# Designing an antibody Fv against interferon regulatory factor 1

The target is interferon regulatory factor 1, a DNA-binding transcription factor, here from Osteoglossocephalai and possibly just one domain of the protein.

Target sequence: MPSSRTRLRPWLEQKIESKSIPGLTWVDKGNKMFAIPWKHAARHGWEMDTDARIFMQWAVHTGKFKPGVTEPDPKTWKANFRSALNSLPDIKQVKDKSINKGSQAIRVYRMLEEVPKKKGTQPCLCSSF

The site centres on the target's lysine-rich stretch from Lys95 to Val108, a short helix running into a loop and a strand, with Arg43 and Arg82 also in reach. The binder has a heavy (VH) and a light (VL) variable domain, each numbered sequentially rather than by an antibody scheme.

Starting design: VH: EVQLVESGGGLVQPGGSLRLSCAASGFTLSDDQMHWVRQAPGKGLEWVASILARYNLTSYADSVKGRFTISADTSKNTAYLQMNSLRAEDTAVYYCARQQSAKDSSGYDTGAYDYWGQGTLVTVSS VL: DIQMTQSPSSLSASVGDRVTITCRASQSILNDLAWYQQKPGKAPKLLIYSASSLQSGVPSRFSGSRSGTDFTLTISSLQPEDFATYYCQQSEDDDTFGQGTKVEIK

All structures and binding effects described here are computed, and none has been measured. Each round is compared with the baseline, the best design up to that point.

## 1. What do VH S50Y and Y55W do together?

The pair is computed to be unfavorable. In CDR-H2, VH Ser50 only grazes target Ile99 and Lys101, while VH Tyr55 lies against target Lys97 and hydrogen-bonds to it. The variant cannot be placed reliably. Added bulk or the missing tyrosine hydroxyl may be responsible, but the two replacements cannot be separated.

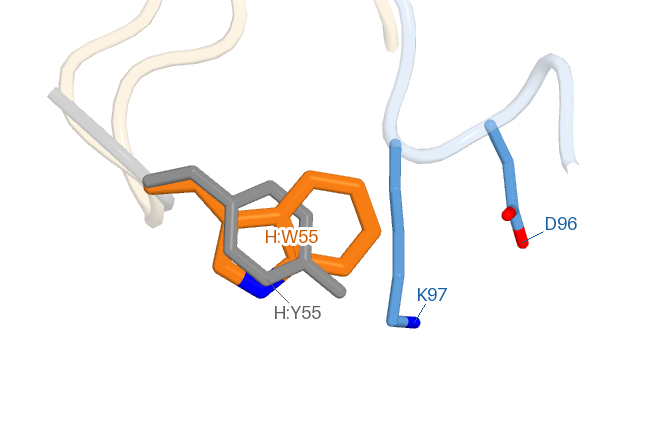
VH Y55W is overlaid on the baseline pose near target Asp96 and Lys97, with the old side chain gray, the new one orange and target residues blue. Dashes in these pictures mark polar contacts in a single prediction; the text follows the consensus of the predictions, so the two can differ.

## 2. How does VH S50E fare?

The predicted effect is negative, and the binding mode becomes uncertain. Glutamate might seem a natural partner for target Lys101, but it also brings a larger, charged group beside the hydrophobic target Ile99. Limited room at VH position 50 would fit both this round and the last.

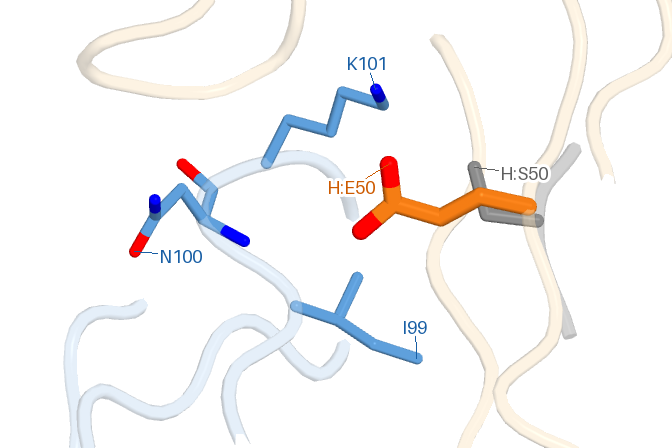
VH S50E is superimposed on the baseline pose beside target Ile99, Asn100 and Lys101.

## 3. What happens with VH S59E?

The modelled interface deteriorates. VH Ser59, in CDR-H2, nestles against target Ile99 and Gln104 and hydrogen-bonds to the backbone of Lys101, Ser103 and Gln104. Glutamate yields no dependable pose, perhaps because it is too long for this snug loop and cannot donate hydrogen bonds as a hydroxyl does.

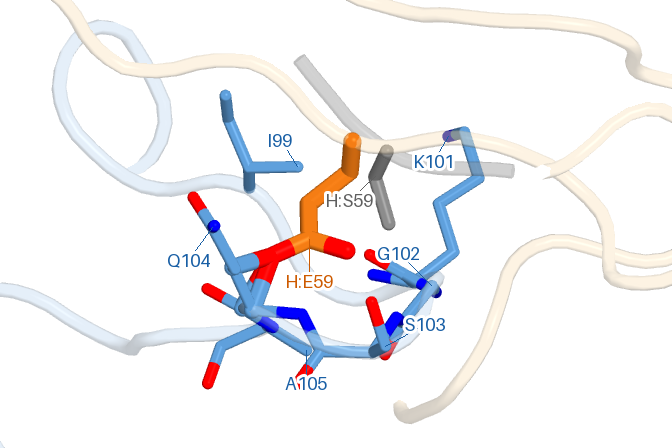
VH S59E is shown with target Ile99 and the stretch from Lys101 to Ala105.

## 4. What is the effect of VH Q99Y?

This replacement is predicted to be helpful. VH Gln99, in CDR-H3, hardly reaches target Lys95, whereas tyrosine rests against it, and VH Ser101 joins in. An aromatic ring plausibly suits the lysine's long hydrocarbon stem. Elsewhere, VL Asp95 trades its salt bridge with target Lys101 for a hydrogen bond from its own backbone. VH Tyr99 enters the baseline.

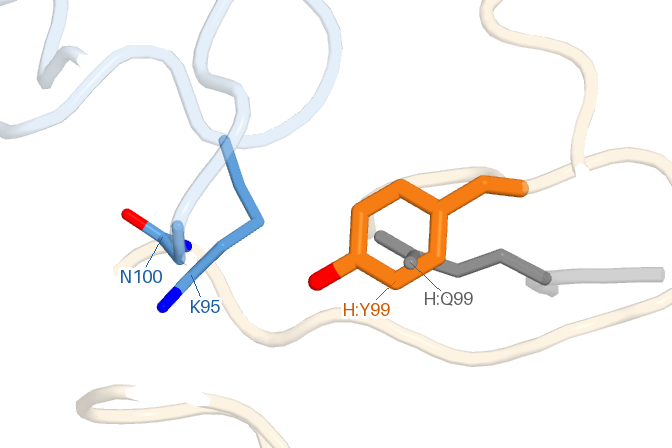
VH Q99Y appears alongside target Lys95 and Asn100.

## 5. Where do VH Y99Q and G111S lead?

The pair is predicted to be harmless, with about the same result as the baseline. Restoring glutamine gives up the ring's contact with target Lys95, but VH Ser111 hydrogen-bonds to that lysine, which glycine only brushed. Since glutamine did less well in the starting design, the serine seems to compensate. The baseline keeps VH Tyr99 and Gly111.

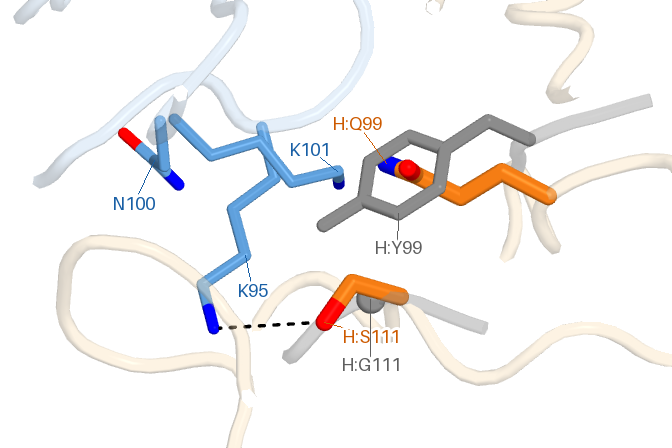
VH Y99Q and G111S are drawn with target Lys95, Asn100 and Lys101.

## 6. What does VH G111M change?

The modelled interface improves. Where glycine offers no side chain, methionine reaches from CDR-H3 to lie along target Lys95 and Asp96, probably filling empty space. The backbone of VH Asp109 also gains a hydrogen bond to Lys95, although VH Tyr99 and Ser101 lose touch with it. VH Met111 is carried forward with Tyr99.

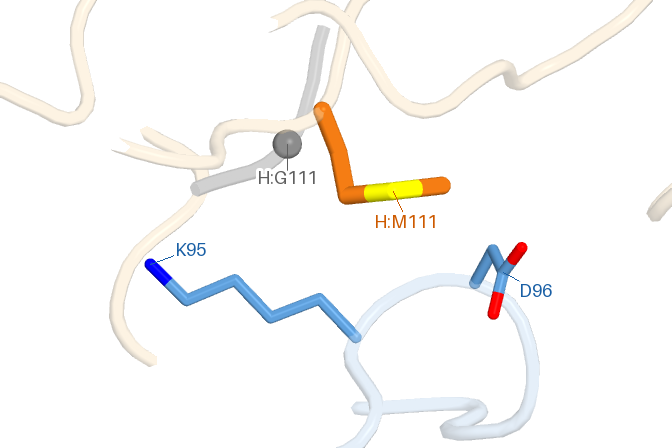
VH G111M is seen next to target Lys95 and Asp96.

## 7. What follows from VH T110I?

The predicted effect is strongly negative, and no trustworthy pose emerges. VH Thr110 makes only glancing contact with target Lys95, so contacts do not explain a loss this large. Its hydroxyl may help hold CDR-H3 in shape.

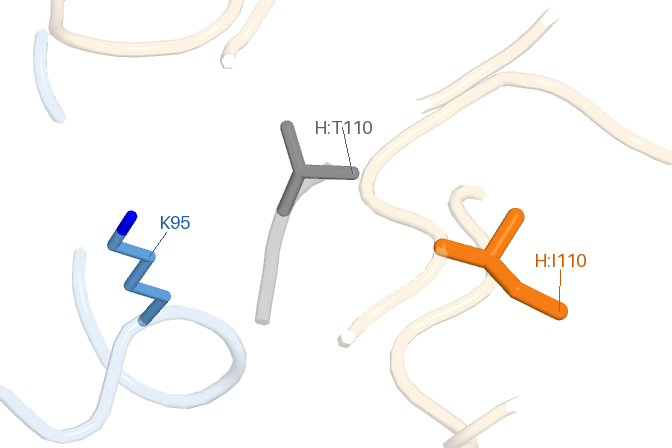
VH T110I is laid over the baseline pose near target Lys95.

## 8. How does VH S59Q compare with the baseline?

It is computed to be highly unfavorable. Serine's hydrogen bonds to the backbone of target Lys101, Ser103 and Gln104 give way to an uncertain pose. Glutamine is neutral and can donate hydrogen bonds, so size now looks like the problem it shares with glutamate.

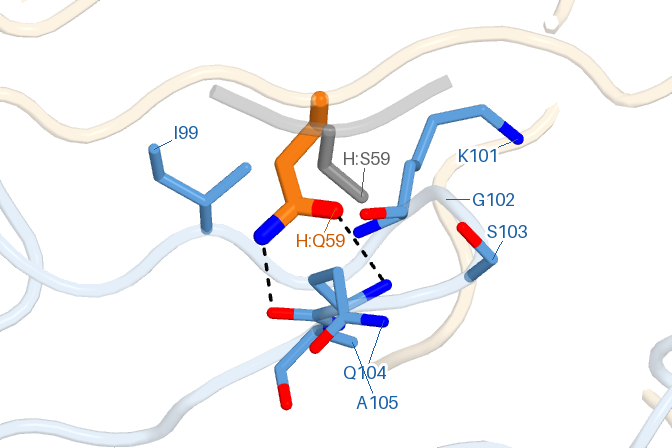
VH S59Q is pictured with target Ile99 and Lys101 through Ala105.

## 9. What comes of combining VH L52I and VL D32I?

The modelled interface deteriorates sharply, leaving the binder's placement in doubt. In the baseline, VH Leu52 leans on target Lys97 and Ile99, and VL Asp32, in CDR-L1, forms a salt bridge with target Lys95. Isoleucine alters the shape of the first and removes the charge of the second. Either could matter, as neither is tested alone.

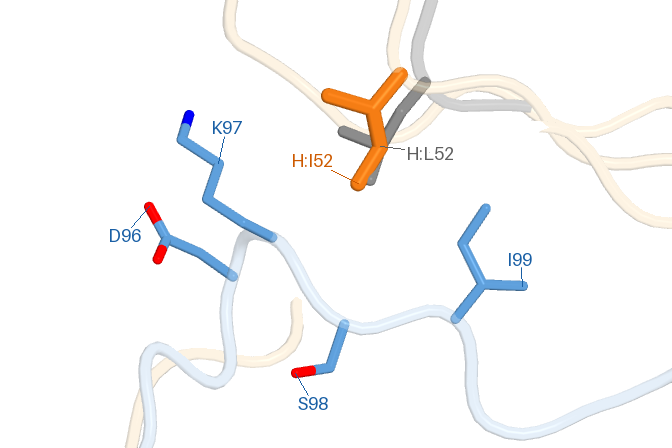
VH L52I is shown against target Asp96, Lys97, Ser98 and Ile99.

## 10. What do VL E92D and D95K do as a pair?

These CDR-L3 replacements are predicted to be very harmful. VL Glu92 forms salt bridges with target Arg82 and Arg107, while VL Asp95 sits against target Lys101. The variant has no reliable pose. Aspartate shortens the reach to the arginines and lysine puts like charges together, but their separate effects are unknown.

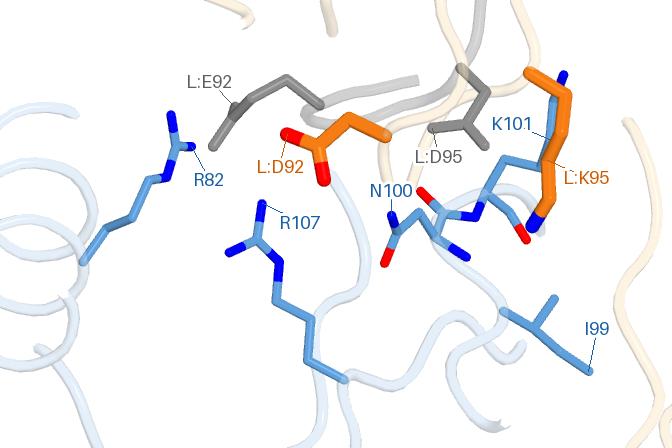
VL E92D and D95K are overlaid on the baseline pose among target Arg82, Ile99, Asn100, Lys101 and Arg107.

## 11. What about VL D95Q alone?

Here the predicted effect is severely negative, again without a credible pose. VL Asp95 touches target Lys101 and hydrogen-bonds to it through its own backbone. Glutamine could in principle keep that bond, so aspartate's short length or negative charge probably matters. That would also fit the lysine variant.

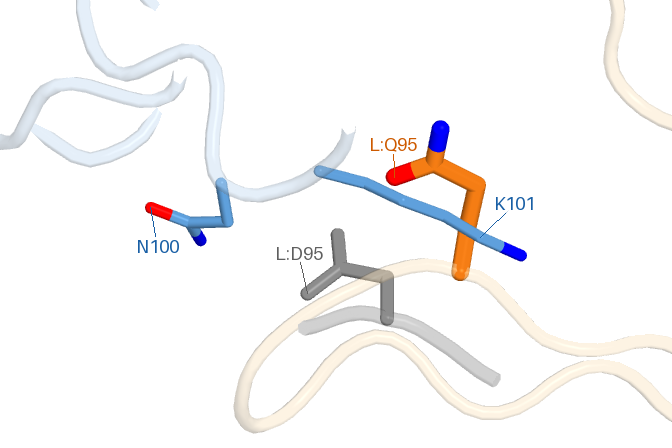
VL D95Q is displayed with target Asn100 and Lys101.

## 12. How does the interface respond to VL E92R?

The charge reversal is computed to be roughly neutral. The salt bridges to target Arg82 and Arg107 disappear, and the backbone of VL Arg92 hydrogen-bonds to target Asn100. VL Asp32 and Asp93 also lose their bridges to target Lys95 and Arg82, while VL Asp95 gains a hydrogen bond to Asn100. These bridges appear dispensable, or offset by the new contacts. The baseline retains VL Glu92.

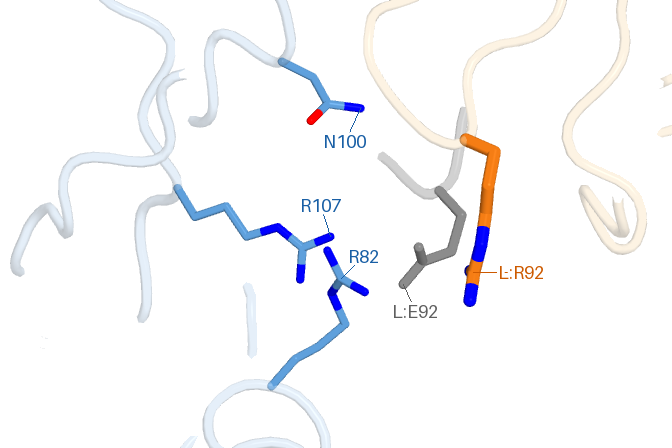
VL E92R is drawn near target Arg82, Asn100 and Arg107.

## 13. What does VH S59N bring?

It is predicted to be markedly harmful. Asparagine keeps the hydrogen bonds to the backbone of target Lys101, Ser103 and Gln104, and adds contact with Ile99, Lys101 and Gly102. However, VH Ser50 loses contact with target Ile99, and VH Thr58 and Tyr60 give up hydrogen bonds to target Gln104 and Ser103. As with glutamate and glutamine, extra bulk may disturb the fit.

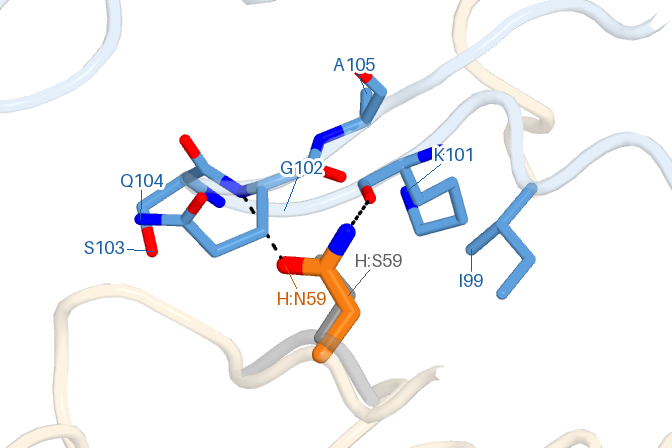
VH S59N appears beside target Ile99 and residues Lys101 to Ala105.

## 14. What results from VH L52V with VL D94E?

The combination is computed to be favorable. The smaller VH Val52 still meets target Lys97 and Ile99. VL Glu94 keeps aspartate's salt bridge with target Arg43 and now lies against Lys101, giving up the contact with His40 and a backbone hydrogen bond to Asn100. Its longer reach may help, but neither replacement can be credited alone. Both are kept.

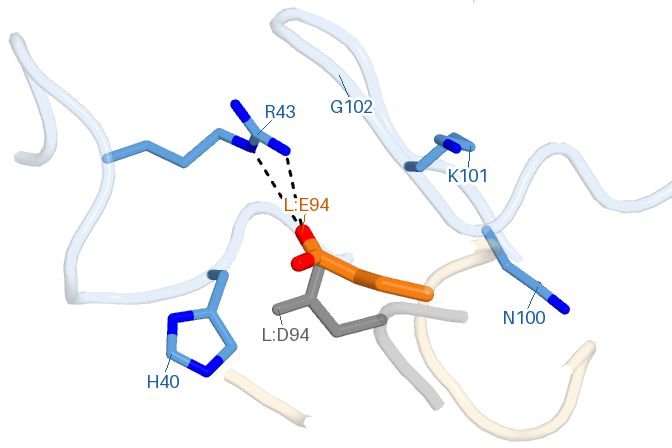
VL D94E is shown with target His40, Arg43, Asn100, Lys101 and Gly102.

## What this target wants from a binder

The best design carries VH L52V, Q99Y and G111M with VL D94E. It is predicted to be far better than the start, and its modelled interface is confident.

Final design: VH: EVQLVESGGGLVQPGGSLRLSCAASGFTLSDDQMHWVRQAPGKGLEWVASIVARYNLTSYADSVKGRFTISADTSKNTAYLQMNSLRAEDTAVYYCARYQSAKDSSGYDTMAYDYWGQGTLVTVSS VL: DIQMTQSPSSLSASVGDRVTITCRASQSILNDLAWYQQKPGKAPKLLIYSASSLQSGVPSRFSGSRSGTDFTLTISSLQPEDFATYYCQQSEDEDTFGQGTKVEIK

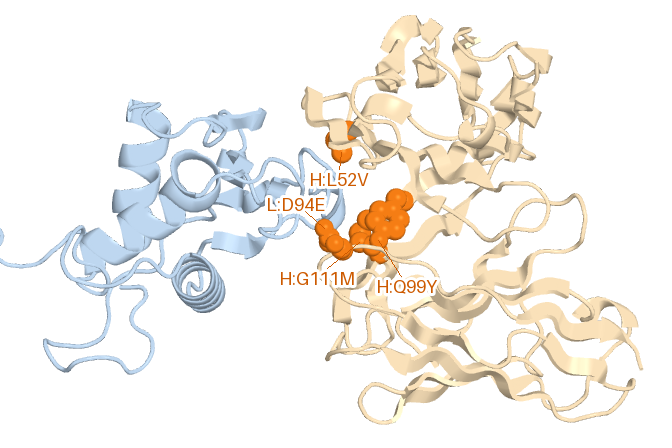
The whole final complex is shown with the target pale blue, the binder pale orange and side chains that differ from the start as orange spheres.

The predictions favor a close fit around the target's Lys95 to Gln104 stretch. Small VH Ser59 and the backbone of VH Tyr60 hydrogen-bond to the loop, while VH Trp47 covers target Lys101 and Gly102. VH Val52 and Tyr55 supply nonpolar surface at target Lys97, and VH Met111 does so at Lys95 and Asp96. Tyrosine is favored at VH position 99, though its direct contact does not persist.

Acidic side chains are favored at VL Asp95, beside target Lys101, and are retained at VL Glu94 and VH Asp62, opposite target Arg43. The charge at VL position 92 appears to matter much less.

The predictions argue against enlarging VH Ser50 or Ser59, putting isoleucine in place of VH Thr110, and removing the charge of VL Asp95. Even on this basic surface, an added acid is not favored where space appears tight.